Researcher: The target is a DUF3343 domain-containing protein from Actinomycetota.

Target sequence: MNESNCYVILFDSTHQALSGEKALKEGGIKHAVINTPREFSVDCGISLRVEPHLKDDAVSALDAGGVMHAGVEPYRSRWK

Starting nanobody, numbered sequentially: QVQLQESGGGLVQAGGSLRLSCAASGSDQIARGMGWYRQAPGKQRELVAHSYDSGSTNYADSVKGRFTISRDNAKNTVYLQMNSLKPEDTAVYYCNALFRLPSGRLQNYWGQGTQVTVSS

Predicted complex (target, then binder):
Amino acid sequence: MNESNCYVILFDSTHQALSGEKALKEGGIKHAVINTPREFSVDCGISLRVEPHLKDDAVSALDAGGVMHAGVEPYRSRWK
Amino acid sequence: QVQLQESGGGLVQAGGSLRLSCAASGSDQIARGMGWYRQAPGKQRELVAHSYDSGSTNYADSVKGRFTISRDNAKNTVYLQMNSLKPEDTAVYYCNALFRLPSGRLQNYWGQGTQVTVSS
């Protein structure tokens, strides 16, 4: 029931991940750069984490910047 | 209500130039980002160029050195100077603007598109 507390934005390359971070910074969206959780099968080991209420704004910022990504997945972060 | 008005598209011969303009109206806020996308028949929409409020820019590899994006923040207007045009640049070009709404949410706005056709 309380299995997720964030969203993870996944990428297929480091270039995409760096572009994504830039888009979130420019959009004023709080985020964290994390190692991609092992449960996701993607080529890039860098992902972005956002709080649930920021998920839609994060997607809007990525779309505006033309940033390709491999998915936006619910996730349970152990970091408080 | 934010609205985007594109202009400058048309038919041009290969090697020629066009300048696209897109003005955003309906907001007192400066857009957080403005940019240009294109979609050719049978292909997915792709980024061409994007400019953030900060002055940072991004370009698709296929247009680097030929296209230049610029902004006039006082007018909430973005321009795309397209030089050395090739037939593969033929597409509908869409303007995009990202605004922070009074609610605090981010919202993308899209223009209706303007056709650019580059003939041999």
């Amino acid at each position: 029931m309380n299995e997720s507390n964030c969203y993870v934005i996944l990428f297929d390359s480091t270039h995409q991940a760096l572009s994504g971070e830039k888009a979130l910074k420019e959009g004023g969206i709080k985020h964290a750069v994390i190692n991609t959780p092992r449960e996701f099968s993607v080529d890039c080991g860098i992902s972005l984490r956002v709080e649930p209420h920021l998920k839609d704004d994060a997607v809007s910022a990525l779309d505006a910047g033309g940033v390709m990504h491999a998915g936006v997945e619910p996730y349970r972060s152990r970091w408080k | 209500q934010v609205q985007l008005q594109e202009s400058g598209g048309g038919l041009v011969q290969a090697g020629g130039s066009l300048r696209l303009s897109c003005a955003a109206s309906g907001s007192d806020q400066i857009a957080r980002g403005m940019g240009w996308y294109r979609q050719a028949p049978g292909k997915q929409r792709e980024l061409v160029a994007h400019s953030y409020d900060s002055g940072s820019t991004n370009y698709a590899d296929s247009v680097k050195g030929r296209f230049t994006i610029s902004r006039d923040n006082a007018k909430n207007t973005v321009y795309l100077q397209m030089n050395s045009l090739k037939p593969e640049d033929t597409a509908v070009y869409y303007c995009n603007a990202l605004f922070r709404l009074p609610s605090g949410r981010l919202q993308n706005y899209w223009g209706q598109g303007t056709q650019v056709t580059v003939s041999s």

All structures and binding outcomes here are computed, not measured.

What does L106H do in the nanobody's CDR3?

Modeller: It ranks far worse than the starting design, which remains our reference. Leu106 rests against the target's Gly27, Ile29 and Asp57, and its backbone hydrogen-bonds to Asp57. With histidine there, the binder cannot be placed reliably. A polar ring is probably a poor substitute for an aliphatic side chain beside Ile29.

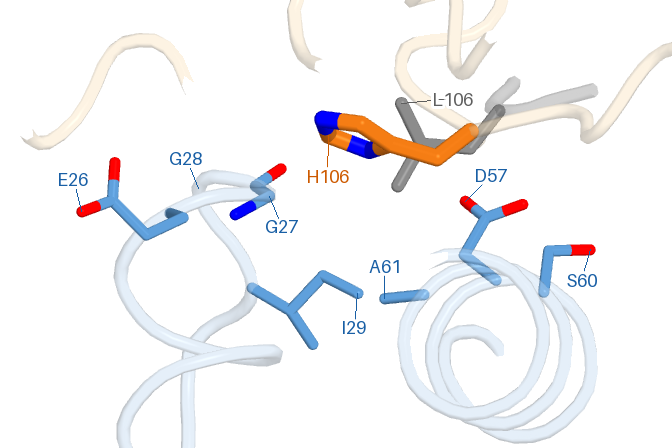
L106H near the target's Gly27, Ile29 and Asp57, with the old side chain gray, the new one orange and target residues blue. Dashes in these pictures mark polar contacts in a single prediction; the text counts only contacts that most of the models share.

Researcher: What about H50F in CDR2, together with L106P?

Modeller: The pair underperforms badly in silico, and its binding mode is uncertain. The binder's His50 lies over the target's Ala64 and Gly65 and hydrogen-bonds to the Ala64 backbone, which a phenylalanine side chain cannot do. Proline at 106 restricts the loop and has no backbone NH to donate. Either mutation could be responsible.

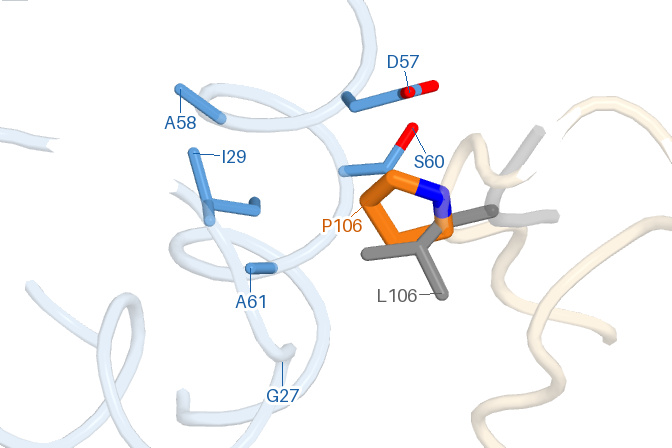
L106P beside the target's Gly27, Ile29 and Asp57.

Researcher: And Y52W, also in CDR2?

Modeller: This mutant is predicted to bind more tightly and becomes the reference. Tyr52 lies against the target's Lys22 and Glu26, whereas Trp52 meets Glu26, Gly27 and Ala64 in a shifted pose. The larger ring plausibly covers more of the surface left open by small helical residues.

The shift has other effects. The binder's Asn58 gains a hydrogen bond to Glu26, and framework Leu47 reaches Ala64. Framework Tyr37 now leans on Asp63, but gives up its hydrogen bonds to the Asp63 and Gly66 backbones.

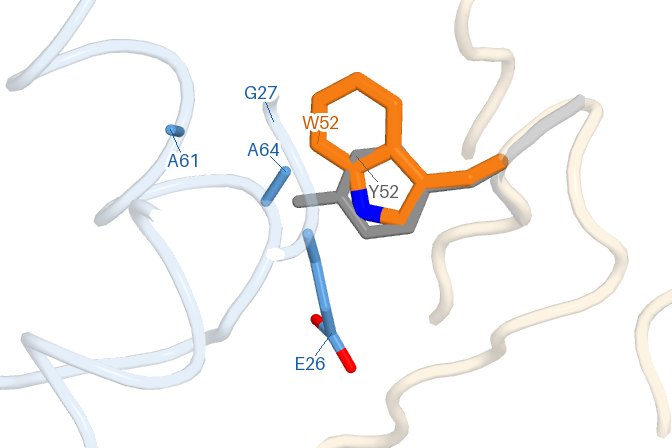
Y52W among the target's Glu26, Gly27, Ala61 and Ala64.

Researcher: With Trp52 in place, how does G104D fare in CDR3?

Modeller: It ranks about the same, so the reference keeps glycine. Gly104 only grazes the target's Asp57, and aspartate merely brushes Leu54 and Asp57. The position seems too peripheral for the added charge to matter much.

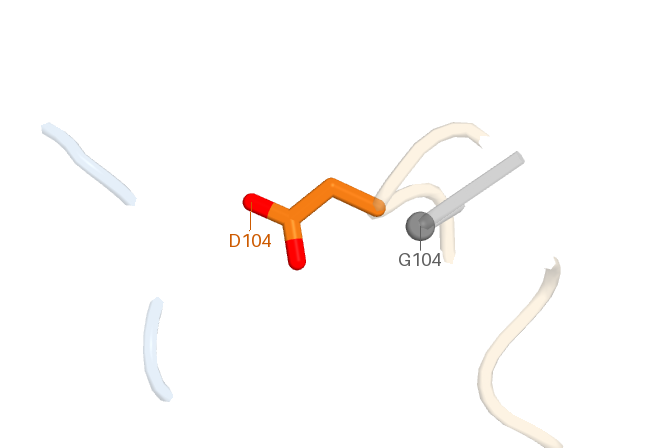
G104D, with no target residue close enough to be drawn.

Researcher: Further along that loop, what happens with N108Y?

Modeller: Predicted binding is much weaker. The binder's Asn108 hydrogen-bonds to Ser60 on a target helix, and the tyrosine mutant yields no trustworthy complex. A short amide may fit this spot while a long aromatic side chain crowds it.

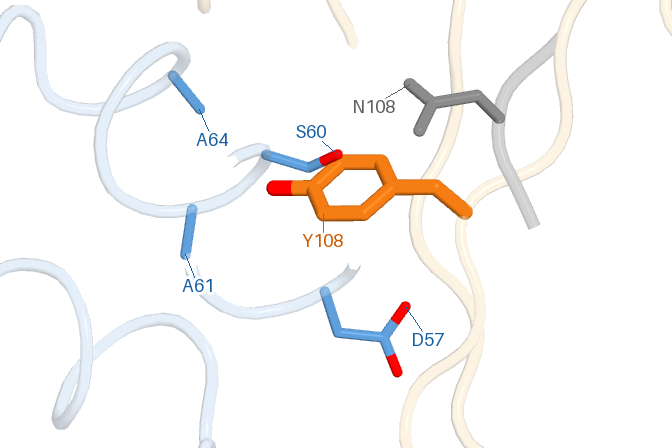
N108Y facing the target's Asp57, Ser60, Ala61 and Ala64.

Researcher: In CDR1, suppose we combine Q29E and R32E.

Modeller: That ranks far below the reference, with no dependable pose. The binder's Gln29 has no steady contact, but its Arg32 hydrogen-bonds to the backbone of the target's Glu26. Glutamate cannot donate that bond, and both mutations add negative charge to a binder facing an acidic surface. Repulsion is plausible, though their separate effects are unknown.

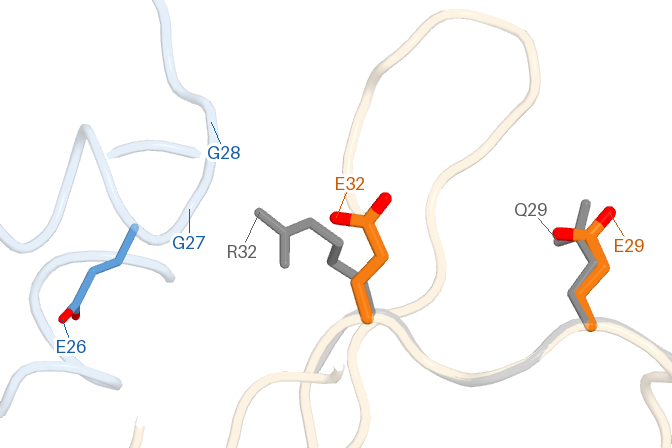
Q29E and R32E, shown with the target's Glu26, Gly27 and Gly28.

Researcher: What about R32K, with N96V at the base of CDR3?

Modeller: This mutant outperforms the reference in silico, and both mutations are carried forward. Lys32 keeps the positive charge but trades arginine's hydrogen bond for a glancing contact with the target's Glu26 and Gly27. Position 96 has no steady target contact as either asparagine or valine.

Elsewhere, the binder's Tyr37 regains its hydrogen bonds to the Asp63 and Gly66 backbones, while losing its bond to Ala64 and its packing against Asp63. Leu47 moves from Ala64 to Gly65. The mutated residues' own contacts don't explain the gain, and neither mutation can be credited alone.

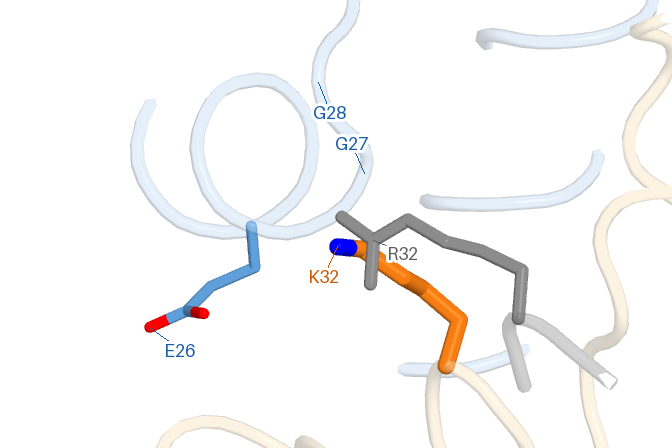
R32K next to the target's Glu26, Gly27 and Gly28.

Researcher: On that background, how does L106W do?

Modeller: It is predicted to bind far more weakly. Trp106 keeps the backbone hydrogen bond and side-chain contact with the target's Asp57, but loses leucine's contacts with Gly27 and Ile29. The binder's Arg100 also loses its hydrogen bond to the Gly27 backbone. The indole appears too large to sit where leucine does, and may disturb the neighbouring loop.

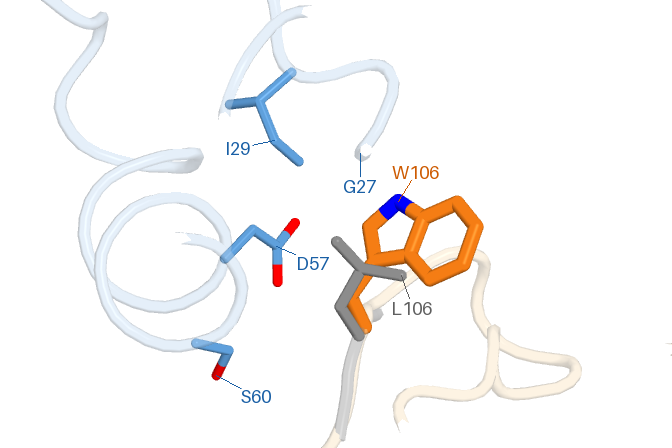
L106W with the target's Gly27, Ile29, Asp57 and Ser60.

Researcher: And W52T paired with G104Y?

Modeller: The pair ranks much worse, and the prediction cannot settle on a complex. In the current reference, Trp52 covers the target's Ala23, Glu26 and Ala61, a span that threonine is too short to match. Tyrosine also adds bulk where the binder's Gly104 just skims Asp57. Losing the tryptophan is a likely cause, but tolerance of aspartate at 104 does not clear tyrosine.

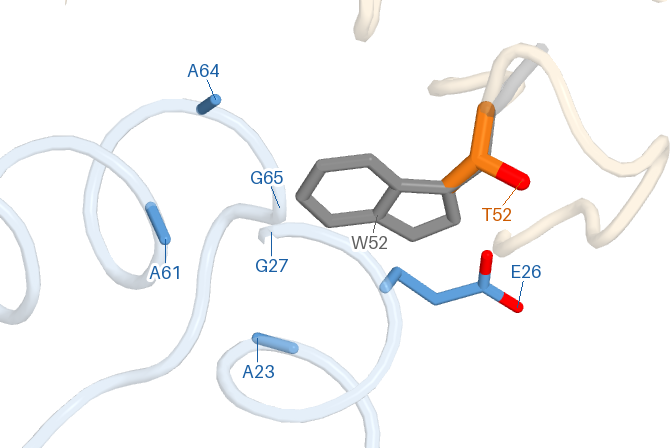
W52T near the target's Ala23, Glu26, Ala61 and Ala64.

Researcher: What does S54D do in CDR2?

Modeller: It underperforms in silico. The binder's Ser54 hydrogen-bonds to the target's Glu26. Aspartate forms a salt bridge with Lys22, but also puts a negative charge close to Glu26, which already has the binder's Asp53 nearby. Repulsion and the lost hydrogen bond seem to outweigh the salt bridge, even with new contacts from Trp52 to Gly65 and Leu98 to Ala61.

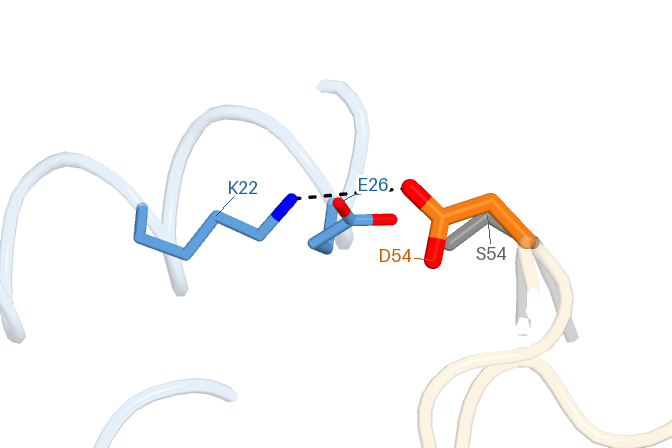
S54D beside the target's Lys22 and Glu26.

Researcher: How about S56I in CDR2 with R100T in CDR3?

Modeller: Together they rank worse than the reference. Ser56 hydrogen-bonds to the target's Lys22, while isoleucine simply rests against Glu26. Arg100 reaches the Gly27 backbone, while the shorter threonine makes no lasting contact. The binder's Leu47 also slips off Gly65. Each mutation removes a polar interaction, so the cost cannot be assigned to just one.

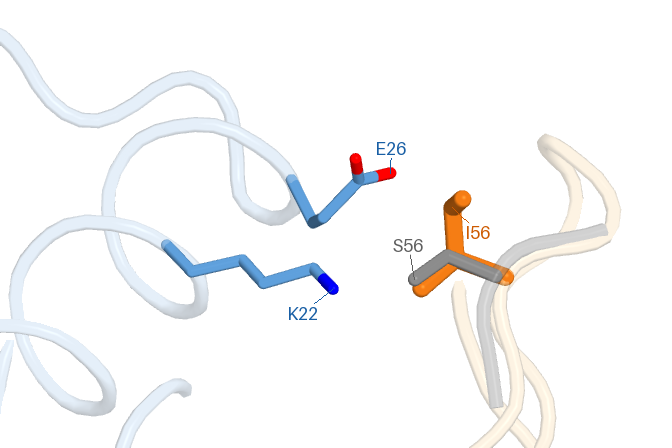
S56I with the target's Lys22 and Glu26.

Researcher: What if K32R restores the original arginine, alongside N58F in CDR2?

Modeller: Binding is predicted to be far weaker, and no reliable pose emerges. Lys32 only lightly touches the target's Glu26 and Gly27, whereas the reference's Asn58 hydrogen-bonds to the Gly65 backbone. Phenylalanine cannot make that bond. Earlier designs accommodate Arg32, so Phe58 is the stronger suspect, although it is not tested alone.

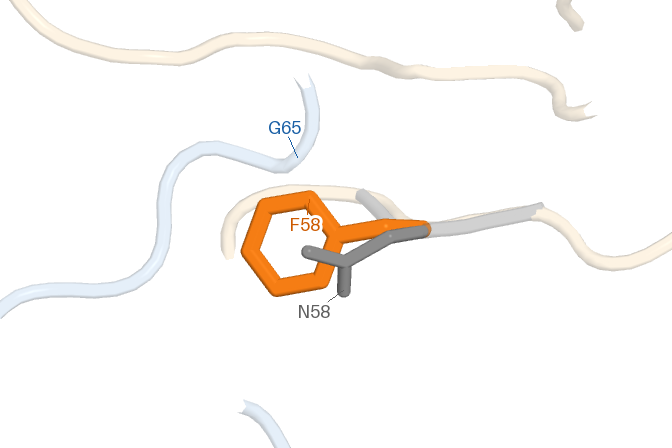
N58F next to the target's Gly65.

Researcher: Back in CDR3, what comes of L106Y?

Modeller: It ranks worse, though less severely than tryptophan. Tyr106 keeps its interactions with the target's Asp57 and hydrogen-bonds to the Gly27 backbone, but loses leucine's packing against Gly27 and Ile29. Arg100 loses its own bond to Gly27.

There are gains too: the binder's Ser56 bonds to Glu26, Leu98 reaches Ala61, and Asp53 is no longer close to Glu26. These apparently cannot make up for leucine's nonpolar fit.

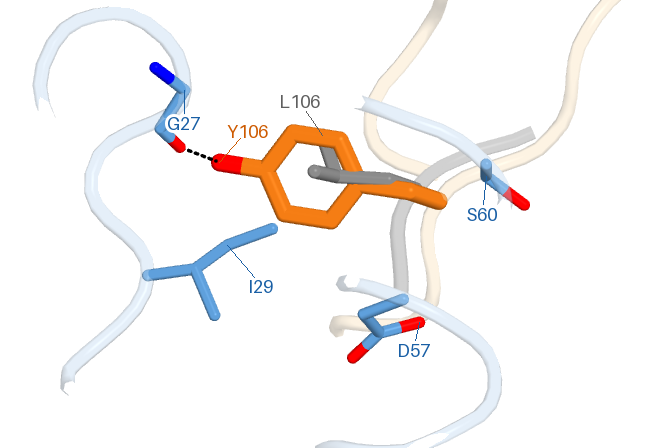
L106Y among the target's Gly27, Ile29, Asp57 and Ser60.

Researcher: And K32N combined with R100P?

Modeller: This mutant underperforms by a wide margin in silico, leaving its placement unresolved. Asparagine removes the binder's positive charge near the target's Glu26. Proline removes another positive charge along with Arg100's hydrogen bond to the Gly27 backbone, and may distort CDR3. Any of these could contribute.

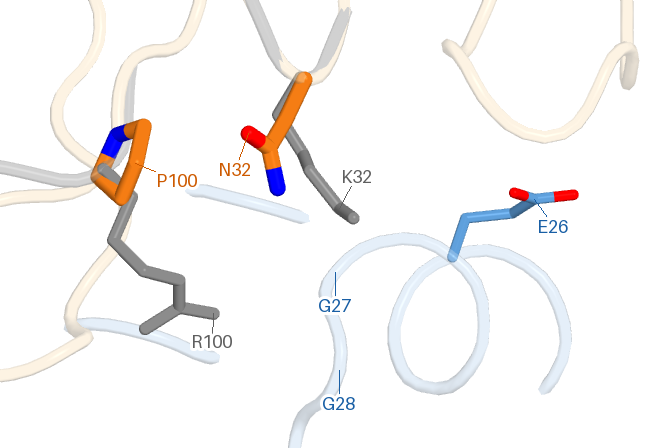
K32N and R100P near the target's Glu26, Gly27 and Gly28.

Researcher: What is the result for N58Q with L106E?

Modeller: It ranks far worse, without a credible binding mode. Glutamine keeps the amide of the binder's Asn58, but its extra length may spoil the bond to the target's Gly65 backbone. Glutamate at 106 would place a charge beside nonpolar Ile29 and acidic Asp57. That fits the poor showing of other leucine replacements, but the two effects are not separated.

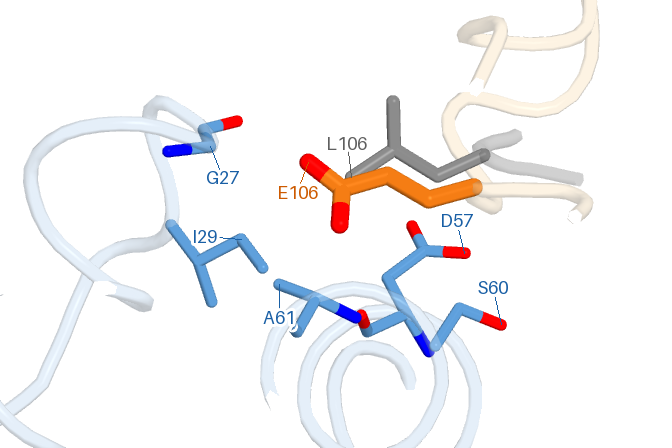
L106E with the target's Gly27, Ile29 and Asp57.

Researcher: How do H50W in CDR2 and R105H in CDR3 fare together?

Modeller: They are predicted to bind more weakly. Trp50 still covers the target's Ala64 and Gly65 but lacks histidine's hydrogen bond to the Ala64 backbone. Arg105 forms salt bridges with Asp56 and Asp57, whereas the shorter, mostly neutral histidine only hydrogen-bonds to and rests against Asp57. The binder's Leu47 also loses contact with Gly65. Both mutations give up polar interactions, and either could explain the decline.

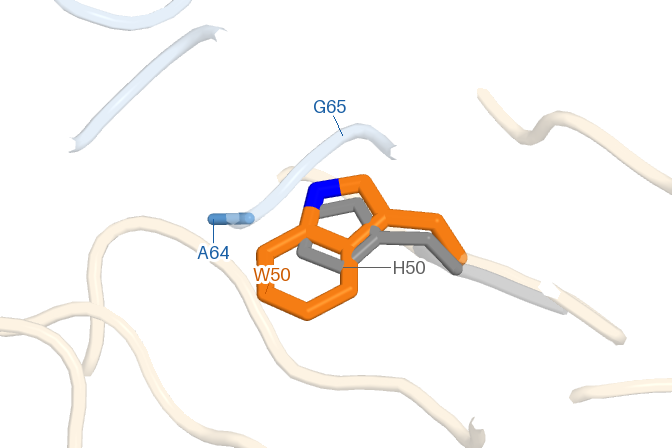
H50W over the target's Ala64 and Gly65.

Researcher: Which design is best overall?

Modeller: The one carrying R32K, Y52W and N96V. It ranks far better than the start, and its predicted interface is moderately confident.

Final sequence: QVQLQESGGGLVQAGGSLRLSCAASGSDQIAKGMGWYRQAPGKQRELVAHSWDSGSTNYADSVKGRFTISRDNAKNTVYLQMNSLKPEDTAVYYCVALFRLPSGRLQNYWGQGTQVTVSS

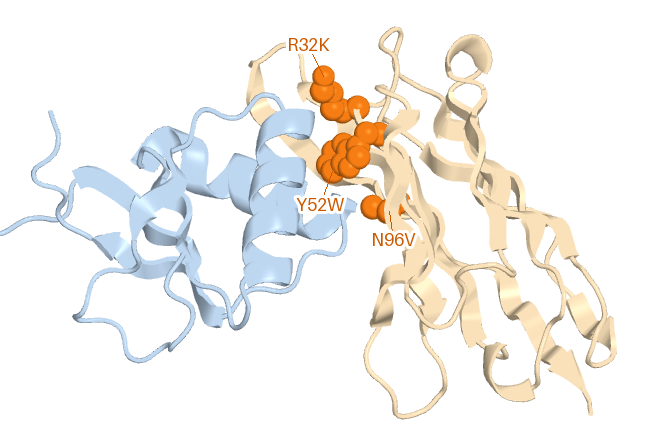
The final complex, with the target pale blue, the binder pale orange and side chains that differ from the start as orange spheres.

Researcher: So what does this target want from a binder?

Modeller: The predictions favor nonpolar side chains sized to fit its small surface residues. The clearest cases are tryptophan at binder position 52, over the target's Ala23, Glu26 and Ala61, and leucine at 106, against Gly27, Ile29 and Asp57. Leu98 adds contact with Ser60 and Ala64, and Leu47 with Gly65 and Gly66.

Around these, the favored design offers hydrogen bonds to exposed target backbone: Tyr37 to Asp63 and Gly66, His50 to Ala64, Asn58 to Gly65, Arg100 to Gly27, and Asn108 to Ser60. Small hydroxyls at 54 and 56 pair with Glu26 and Lys22, while Arg105 complements Asp56 and Asp57. Lys32 and Val96 are favored as a pair. The evidence for positions 50, 56, 58, 100 and 105 comes only from combined mutations, and 37, 47 and 98 are never varied.

The predictions argue against aromatic rings at 106, tyrosine at 108, and added negative charge near the target's Glu26. They also caution against giving up an existing hydrogen bond or salt bridge for a bulkier or less polar side chain.